Side-chain substitutions in a nanobody designed against KorA

The site on KorA, a transcriptional regulator from Erwiniaceae, posed a problem of mixed chemistry. Its largely helical surface set leucines and a tyrosine among lysines and glutamates, so a binder had to cover nonpolar patches while accommodating the charges beside them. Nothing was measured in the lab; all structures and effects were computed.

The KorA sequence, possibly a single domain of the protein, was: MAHKRKISQQEWERILPAMETFAEITTKMAYLVLVKEEKQSDVATLLARSKQNVGNAVKRVWDLYTEMENIEGSKLCFVSVWIPEKDAIEVKKIAAKYPINKGAL

The starting nanobody was: QVQLVESGGGLVQPGRSLRLSCAASGYISSTYDLAWYRQAPGKQRELVASIYPGNMLIYADSVKGRFTISRDNGKNTVYLQMNSLKPEDTAVYYCNVYKSKYWGQGTQVTVSS

A model of the two together, with the target as the first chain:
Amino acid sequence: MAHKRKISQQEWERILPAMETFAEITTKMAYLVLVKEEKQSDVATLLARSKQNVGNAVKRVWDLYTEMENIEGSKLCFVSVWIPEKDAIEVKKIAAKYPINKGAL
Amino acid sequence: QVQLVESGGGLVQPGRSLRLSCAASGYISSTYDLAWYRQAPGKQRELVASIYPGNMLIYADSVKGRFTISRDNGKNTVYLQMNSLKPEDTAVYYCNVYKSKYWGQGTQVTVSS
């Protein structure tokens, strides 16, 4: 059985800055479904959007939420070692996934 | 239990404006969902506008750009400014706070030439 996707109001406030570039309508559709637990069909009617638009907005925000939750659950480590250049390229790709490294790379 | 009293309705011509007020008997926390609903004769009550925590404002598409929901924390009052009124806006308007199952009498808005 599928678990219901839900974001608490507190969790929403933490991820909201990461959605600054999202369209306002995307953010509102996702809020109503994920935070206020409104039915996707009711949200589609309220905002005059298709059910597909609502579903896409919900998925986009849910994927962001789960990505950010995984990062918060991880303990970061600093690593300083000598390795071949080809392996260092892969390490840099891994490091680039994390926002704390954007200015360092 | 917070009691809510709606006011400000009336009979107006199309294109005119009205401002509805919703006075609360007690404190309205900034964490409460605040909303206006309306019900036309023979129809179900429908959401018109809402304020969610963090000042997230939501409008039904049919009223977006014409109606504005707001609150005055100092007066425990929620407002609905209704501009460019249309005959289709004719209804009894109700305010509500998050999850309340209690509704006031509402305020009648009639838009007719």

Numbering ran sequentially along each chain rather than by antibody convention. Every substitution was in the nanobody, and each mutant was made from and compared with the template, the best design up to that point.

Initially, CDR2 supplied most of the contacts, including Pro53 against KorA Gln9, while CDR1 Asp33 paired with KorA Lys36. In the framework, Leu47 touched KorA Leu46, and Asp61 made a backbone hydrogen bond to that leucine and lay against KorA Leu47 and Ala48.

Glutamate in place of Met56, in CDR2, was expected to reduce affinity sharply. Methionine had rested against KorA Trp12, Lys28 and Tyr31, whereas the mutant could not be placed reliably on the target. Burying a carboxylate beside aromatic rings probably cost more than the nearby lysine could repay.

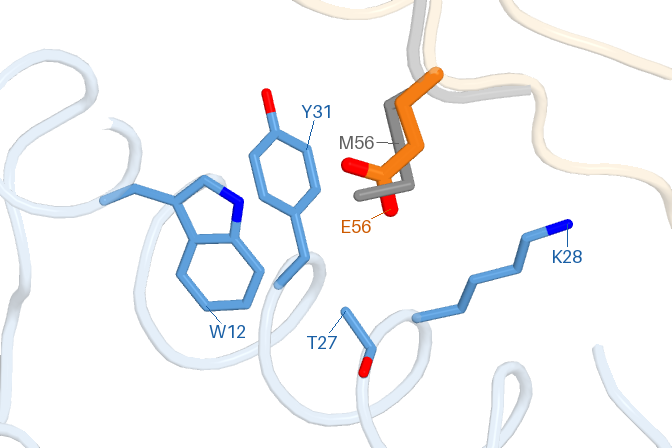
Glutamate in place of Met56, overlaid on the template's pose near KorA Trp12, Thr27, Lys28 and Tyr31, with the old side chain gray, the new one orange and the target's residues blue. Here and below, any dashes link polar atoms that lie close in one sampled model; the text goes by what most predictions agree on, which may be fewer bonds.

Leucine in place of Ile58, in CDR2, was predicted to be very damaging. Isoleucine had lain against KorA Lys28 and Leu32, and no dependable arrangement emerged with its isomer. Since both are hydrophobic and equal in size, the position of the branch probably mattered.

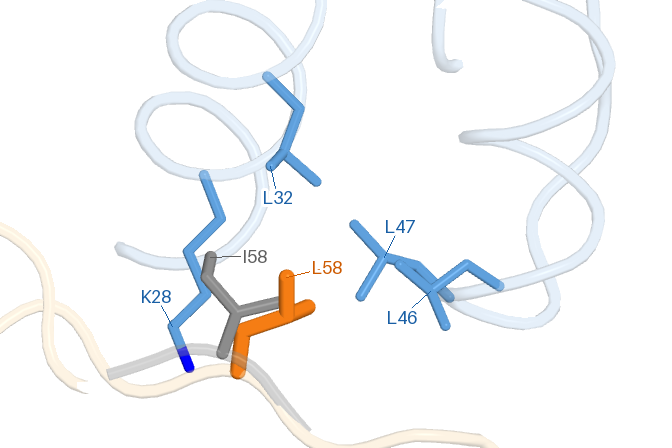
Leucine in place of Ile58, with KorA Lys28, Leu32, Leu46 and Leu47.

Aspartate in place of Tyr52, also in CDR2, was computed to be strongly unfavorable. The tyrosine had spanned KorA Tyr31, Leu32 and Lys36, and without it the complex became uncertain. A short acid presumably could not cover that surface, even with a lysine available as a partner.

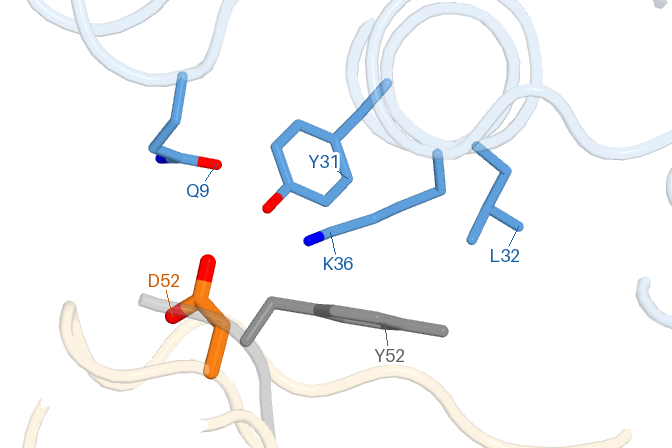
Aspartate in place of Tyr52, overlaid on the template's pose near KorA Gln9, Tyr31, Leu32 and Lys36.

Tryptophan in place of Tyr52, together with tyrosine in place of CDR2 Leu57, was expected to hurt badly. No trustworthy pose remained to preserve the Tyr52 contacts or the hydrogen bond from the Leu57 backbone to KorA Lys28. The larger ring may have fitted poorly, but the two effects could not be separated.

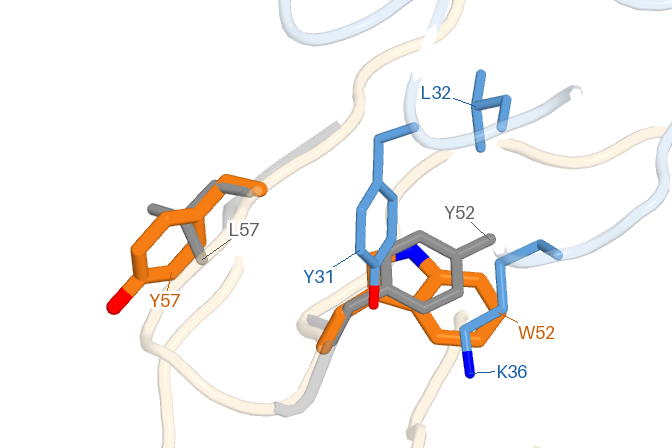
Tryptophan at 52 and tyrosine at 57, overlaid on the template's pose near KorA Tyr31, Leu32 and Lys36.

With proline in place of Tyr52 and tyrosine again in place of Leu57, predicted affinity fell steeply. The same contacts were at stake, and the binding mode was unresolved. Proline removes the aromatic face and constrains the backbone, although Tyr57 could also have contributed.

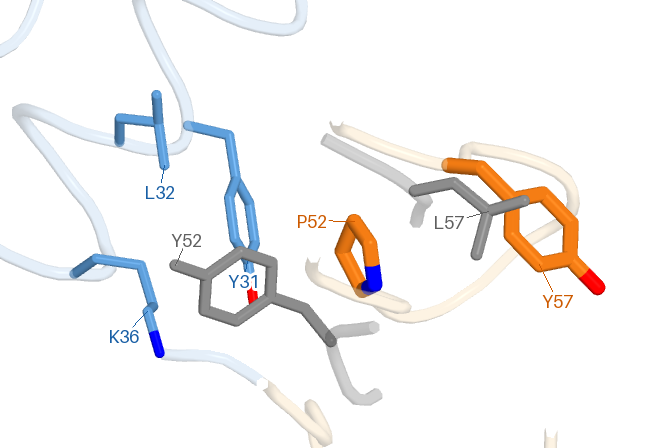
Proline at 52 and tyrosine at 57, with KorA Tyr31, Leu32 and Lys36.

Aspartate in place of Ser30, in CDR1, was expected to enhance affinity, and this mutant became the template. Neither residue touched KorA consistently, so direct contacts did not explain the gain. An effect on loop shape or longer-range electrostatics was possible.

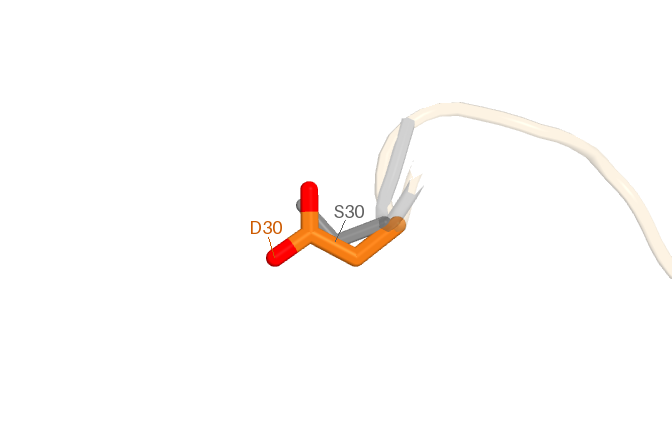
Aspartate in place of Ser30, with no KorA residue close enough to draw.

Glutamate in place of CDR1 Asp33 was predicted to be severely damaging. Aspartate had nestled against KorA Lys36 and formed a salt bridge with it, but the mutant had no well-defined position. The charge was unchanged, suggesting that an extra methylene put the carboxylate in the wrong place.

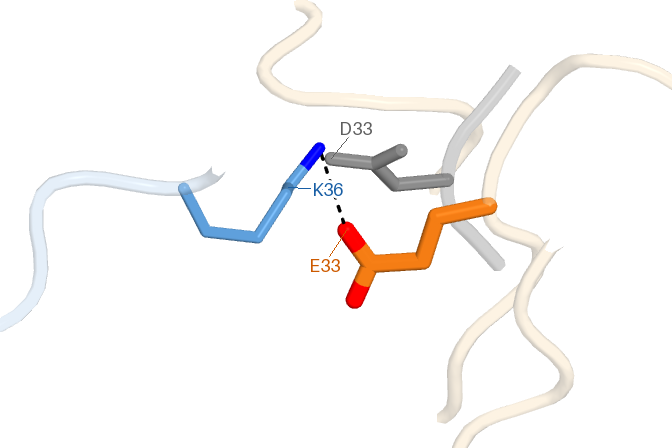
Glutamate in place of Asp33, with KorA Lys36.

Leucine in place of Gly54 and valine in place of Ile58, both in CDR2, were together computed to be favorable and were carried forward. Glycine had made no lasting contact, whereas Leu54 reached KorA Glu13, plausibly along the nonpolar part of its side chain. Val58 kept the contact with KorA Lys28 but lost that with Leu32. Valine shares isoleucine's branching at the beta carbon, which may explain why it was accommodated, though neither substitution could be credited alone.

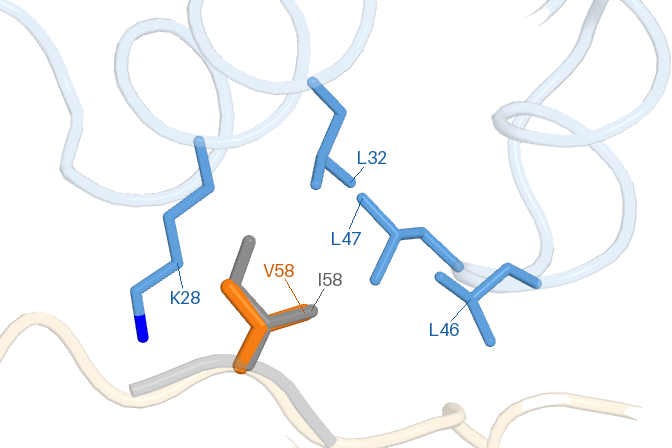
Valine in place of Ile58, with KorA Lys28, Leu32, Leu46 and Leu47.

On this template, glutamate in place of Asp33 was again expected to reduce affinity greatly. The salt bridge to KorA Lys36 gave way to an uncertain complex, so the altered CDR2 had apparently not relaxed the preference for the shorter acid.

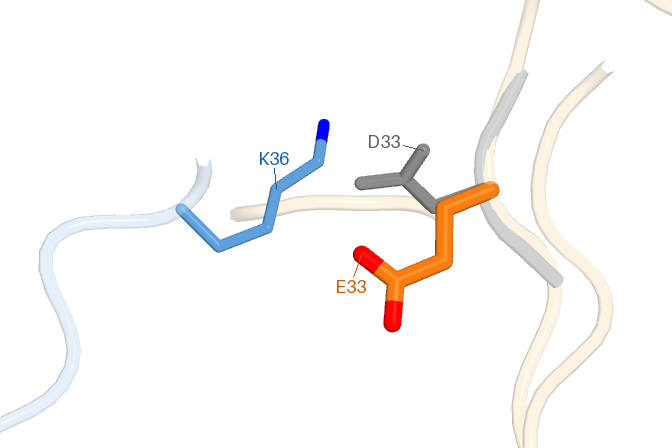
Glutamate in place of Asp33, overlaid on the template's pose near KorA Lys36.

Aspartate in place of Tyr32, in CDR1, was predicted to be tolerated, with no clear change, and the template stayed as it was. Neither side chain engaged KorA steadily, which probably explained why so different a residue mattered so little.

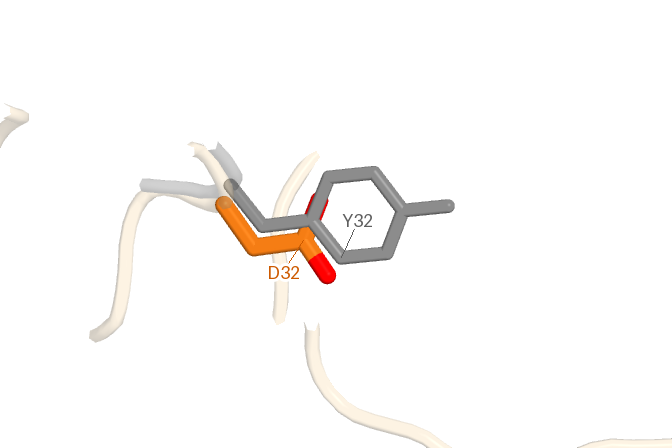
Aspartate in place of Tyr32, with no KorA residue within drawing range.

Tryptophan in place of Val58, combined with phenylalanine in place of CDR2 Tyr59, was computed to be highly unfavorable. Valine had touched KorA Lys28, while the tyrosine only grazed KorA Leu47. The mutant found no convincing fit. Crowding by tryptophan seemed the likelier cause, but loss of the hydroxyl was not tested separately.

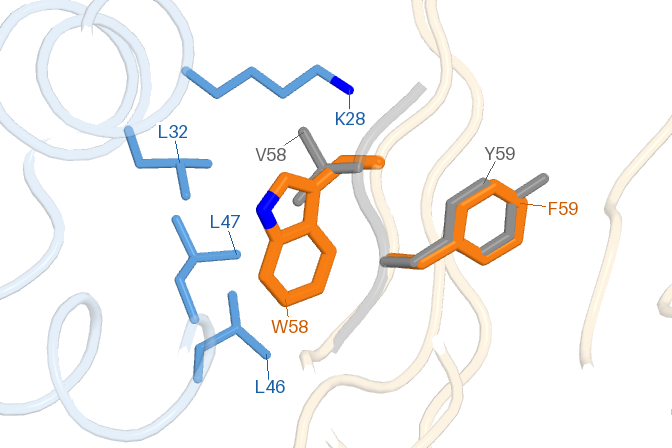
Tryptophan at 58 and phenylalanine at 59, overlaid on the template's pose near KorA Lys28, Leu32, Leu46 and Leu47.

Isoleucine in place of Tyr52 was expected to hurt considerably. The ring's contacts with KorA Tyr31, Leu32 and Lys36 had no reliable counterpart in the mutant. Hydrophobicity alone seemed insufficient, and tyrosine's flat shape, reach or hydroxyl probably mattered.

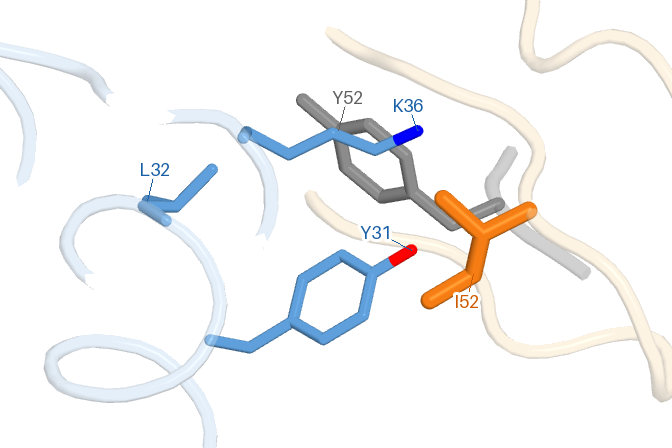
Isoleucine in place of Tyr52, with KorA Tyr31, Leu32 and Lys36.

Aspartate in place of Tyr32, paired with threonine in place of CDR3 Ser100, was computed to be roughly neutral and was not kept. Neither position made a persistent contact with KorA before or after.

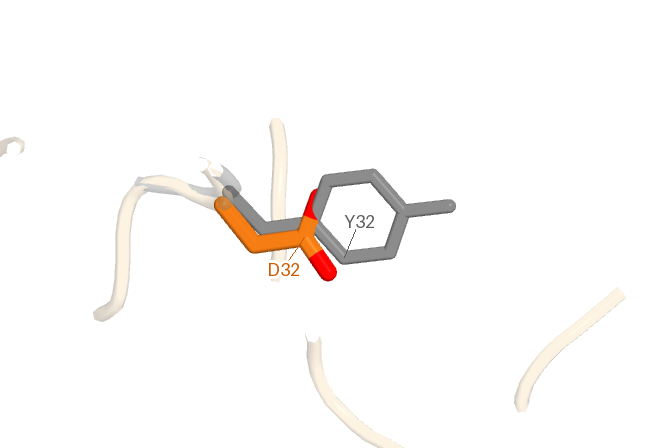
Aspartate in place of Tyr32, with no KorA residue near enough to show.

Glutamate in place of Asp33, along with alanine in place of Pro53, was predicted to be very damaging. The template's salt bridge to KorA Lys36 and proline contact with KorA Gln9 could not be traced in the poorly defined complex. Glu33 alone had done comparable harm, so the role of Pro53 remained open.

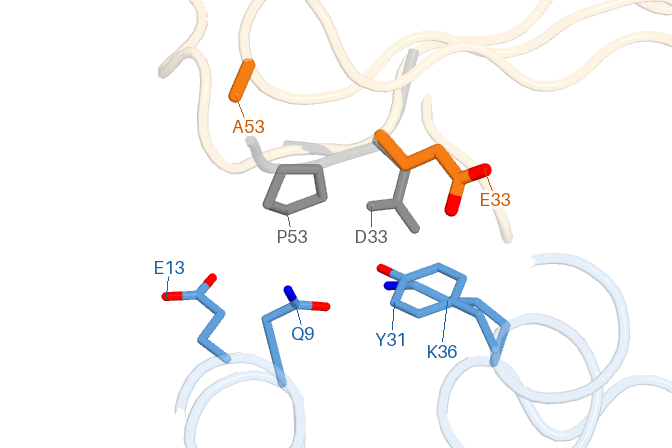
Glutamate at 33 and alanine at 53, overlaid on the template's pose near KorA Gln9, Glu13, Tyr31 and Lys36.

Aspartate in place of Tyr32, joined by asparagine in place of CDR3 Tyr98, was predicted to be advantageous, and both entered the template. Tyr98 had hydrogen-bonded to KorA Glu38, while neither Asn98 nor Asp32 held a steady contact. Instead, the nanobody's Lys99 gained a salt bridge to that glutamate, and Val58 came against KorA Leu32. Removing the ring may have let the lysine approach. Because Asp32 alone had been neutral, the benefit probably came from Asn98, by itself or in combination with Asp32.

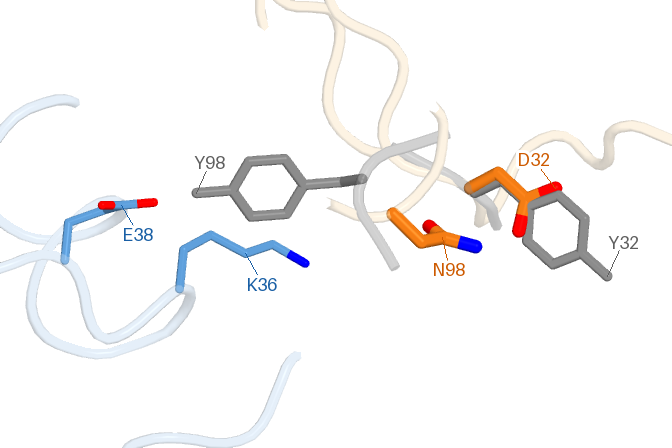
Asparagine at 98 and aspartate at 32, with KorA Lys36 and Glu38.

Isoleucine in place of Met56 and glutamine in place of Val58 were expected to reduce affinity drastically. In the template, methionine had met KorA Lys28 and Tyr31, and valine had met KorA Lys28 and Leu32. The mutant's placement was unreliable. Either a stiffer, branched residue at 56 or a polar amide at 58 could have spoiled the fit.

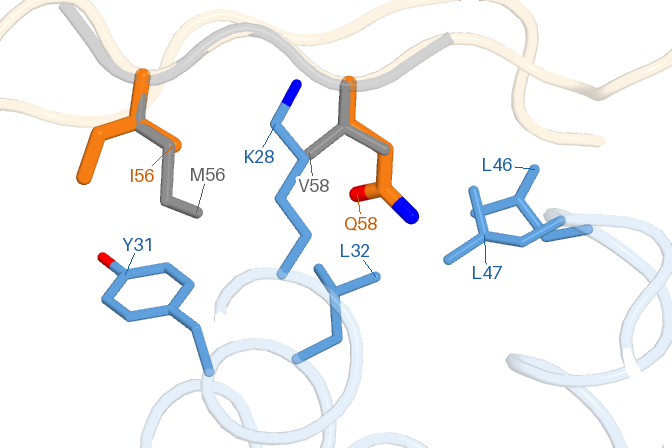
Isoleucine at 56 and glutamine at 58, overlaid on the template's pose near KorA Lys28, Tyr31, Leu32, Leu46 and Leu47.

Histidine in place of Tyr52, with glycine in place of Leu57, was computed to be deeply unfavorable. No credible complex retained the ring contacts or the backbone hydrogen bond to KorA Lys28. The smaller, more polar ring may have covered too little, and glycine may have loosened the backbone.

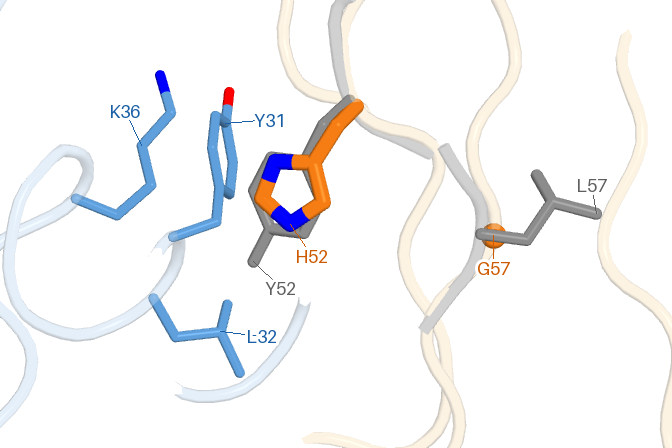
Histidine at 52 and glycine at 57, overlaid on the template's pose near KorA Tyr31, Leu32 and Lys36.

The best design carried Asp30, Asp32, Leu54, Val58 and Asn98. Its interface was modelled with confidence, and it was expected to bind far better than the starting nanobody.

Its sequence was: QVQLVESGGGLVQPGRSLRLSCAASGYISDTDDLAWYRQAPGKQRELVASIYPLNMLVYADSVKGRFTISRDNGKNTVYLQMNSLKPEDTAVYYCNVNKSKYWGQGTQVTVSS

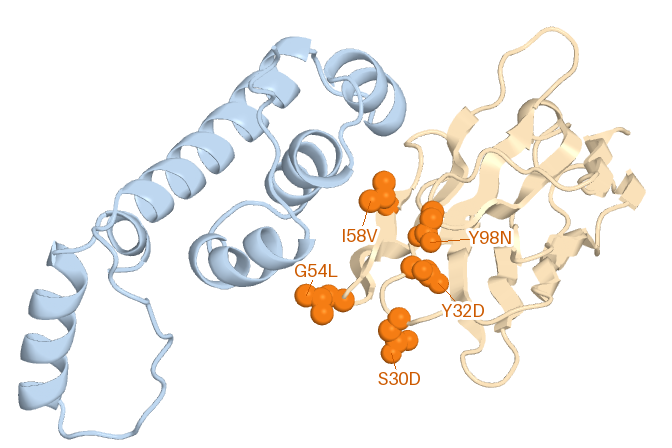
The final complex, with KorA pale blue, the nanobody pale orange and side chains that differ from the start as orange spheres.

Overall, the predictions favored a closely fitted CDR2 over KorA Lys28, Tyr31 and Leu32, with tyrosine at nanobody position 52, flexible nonpolar methionine at 56 and beta-branched valine or isoleucine at 58. Around this core, the best design kept Pro53, Leu57 and the framework contacts of Leu47 and Asp61, and added Leu54 against KorA Glu13, although none of these was tested alone. The favored charge pairs were Asp33 with KorA Lys36 and Lys99 with KorA Glu38, the latter appearing with asparagine at 98. Aspartate at 30 was expected to help without a steady contact. The predictions argued against acids at 52 or 56, and against even conservative-looking substitutions such as glutamate at 33 or leucine at 58, where the right charge or greasiness apparently counted for little without the right shape.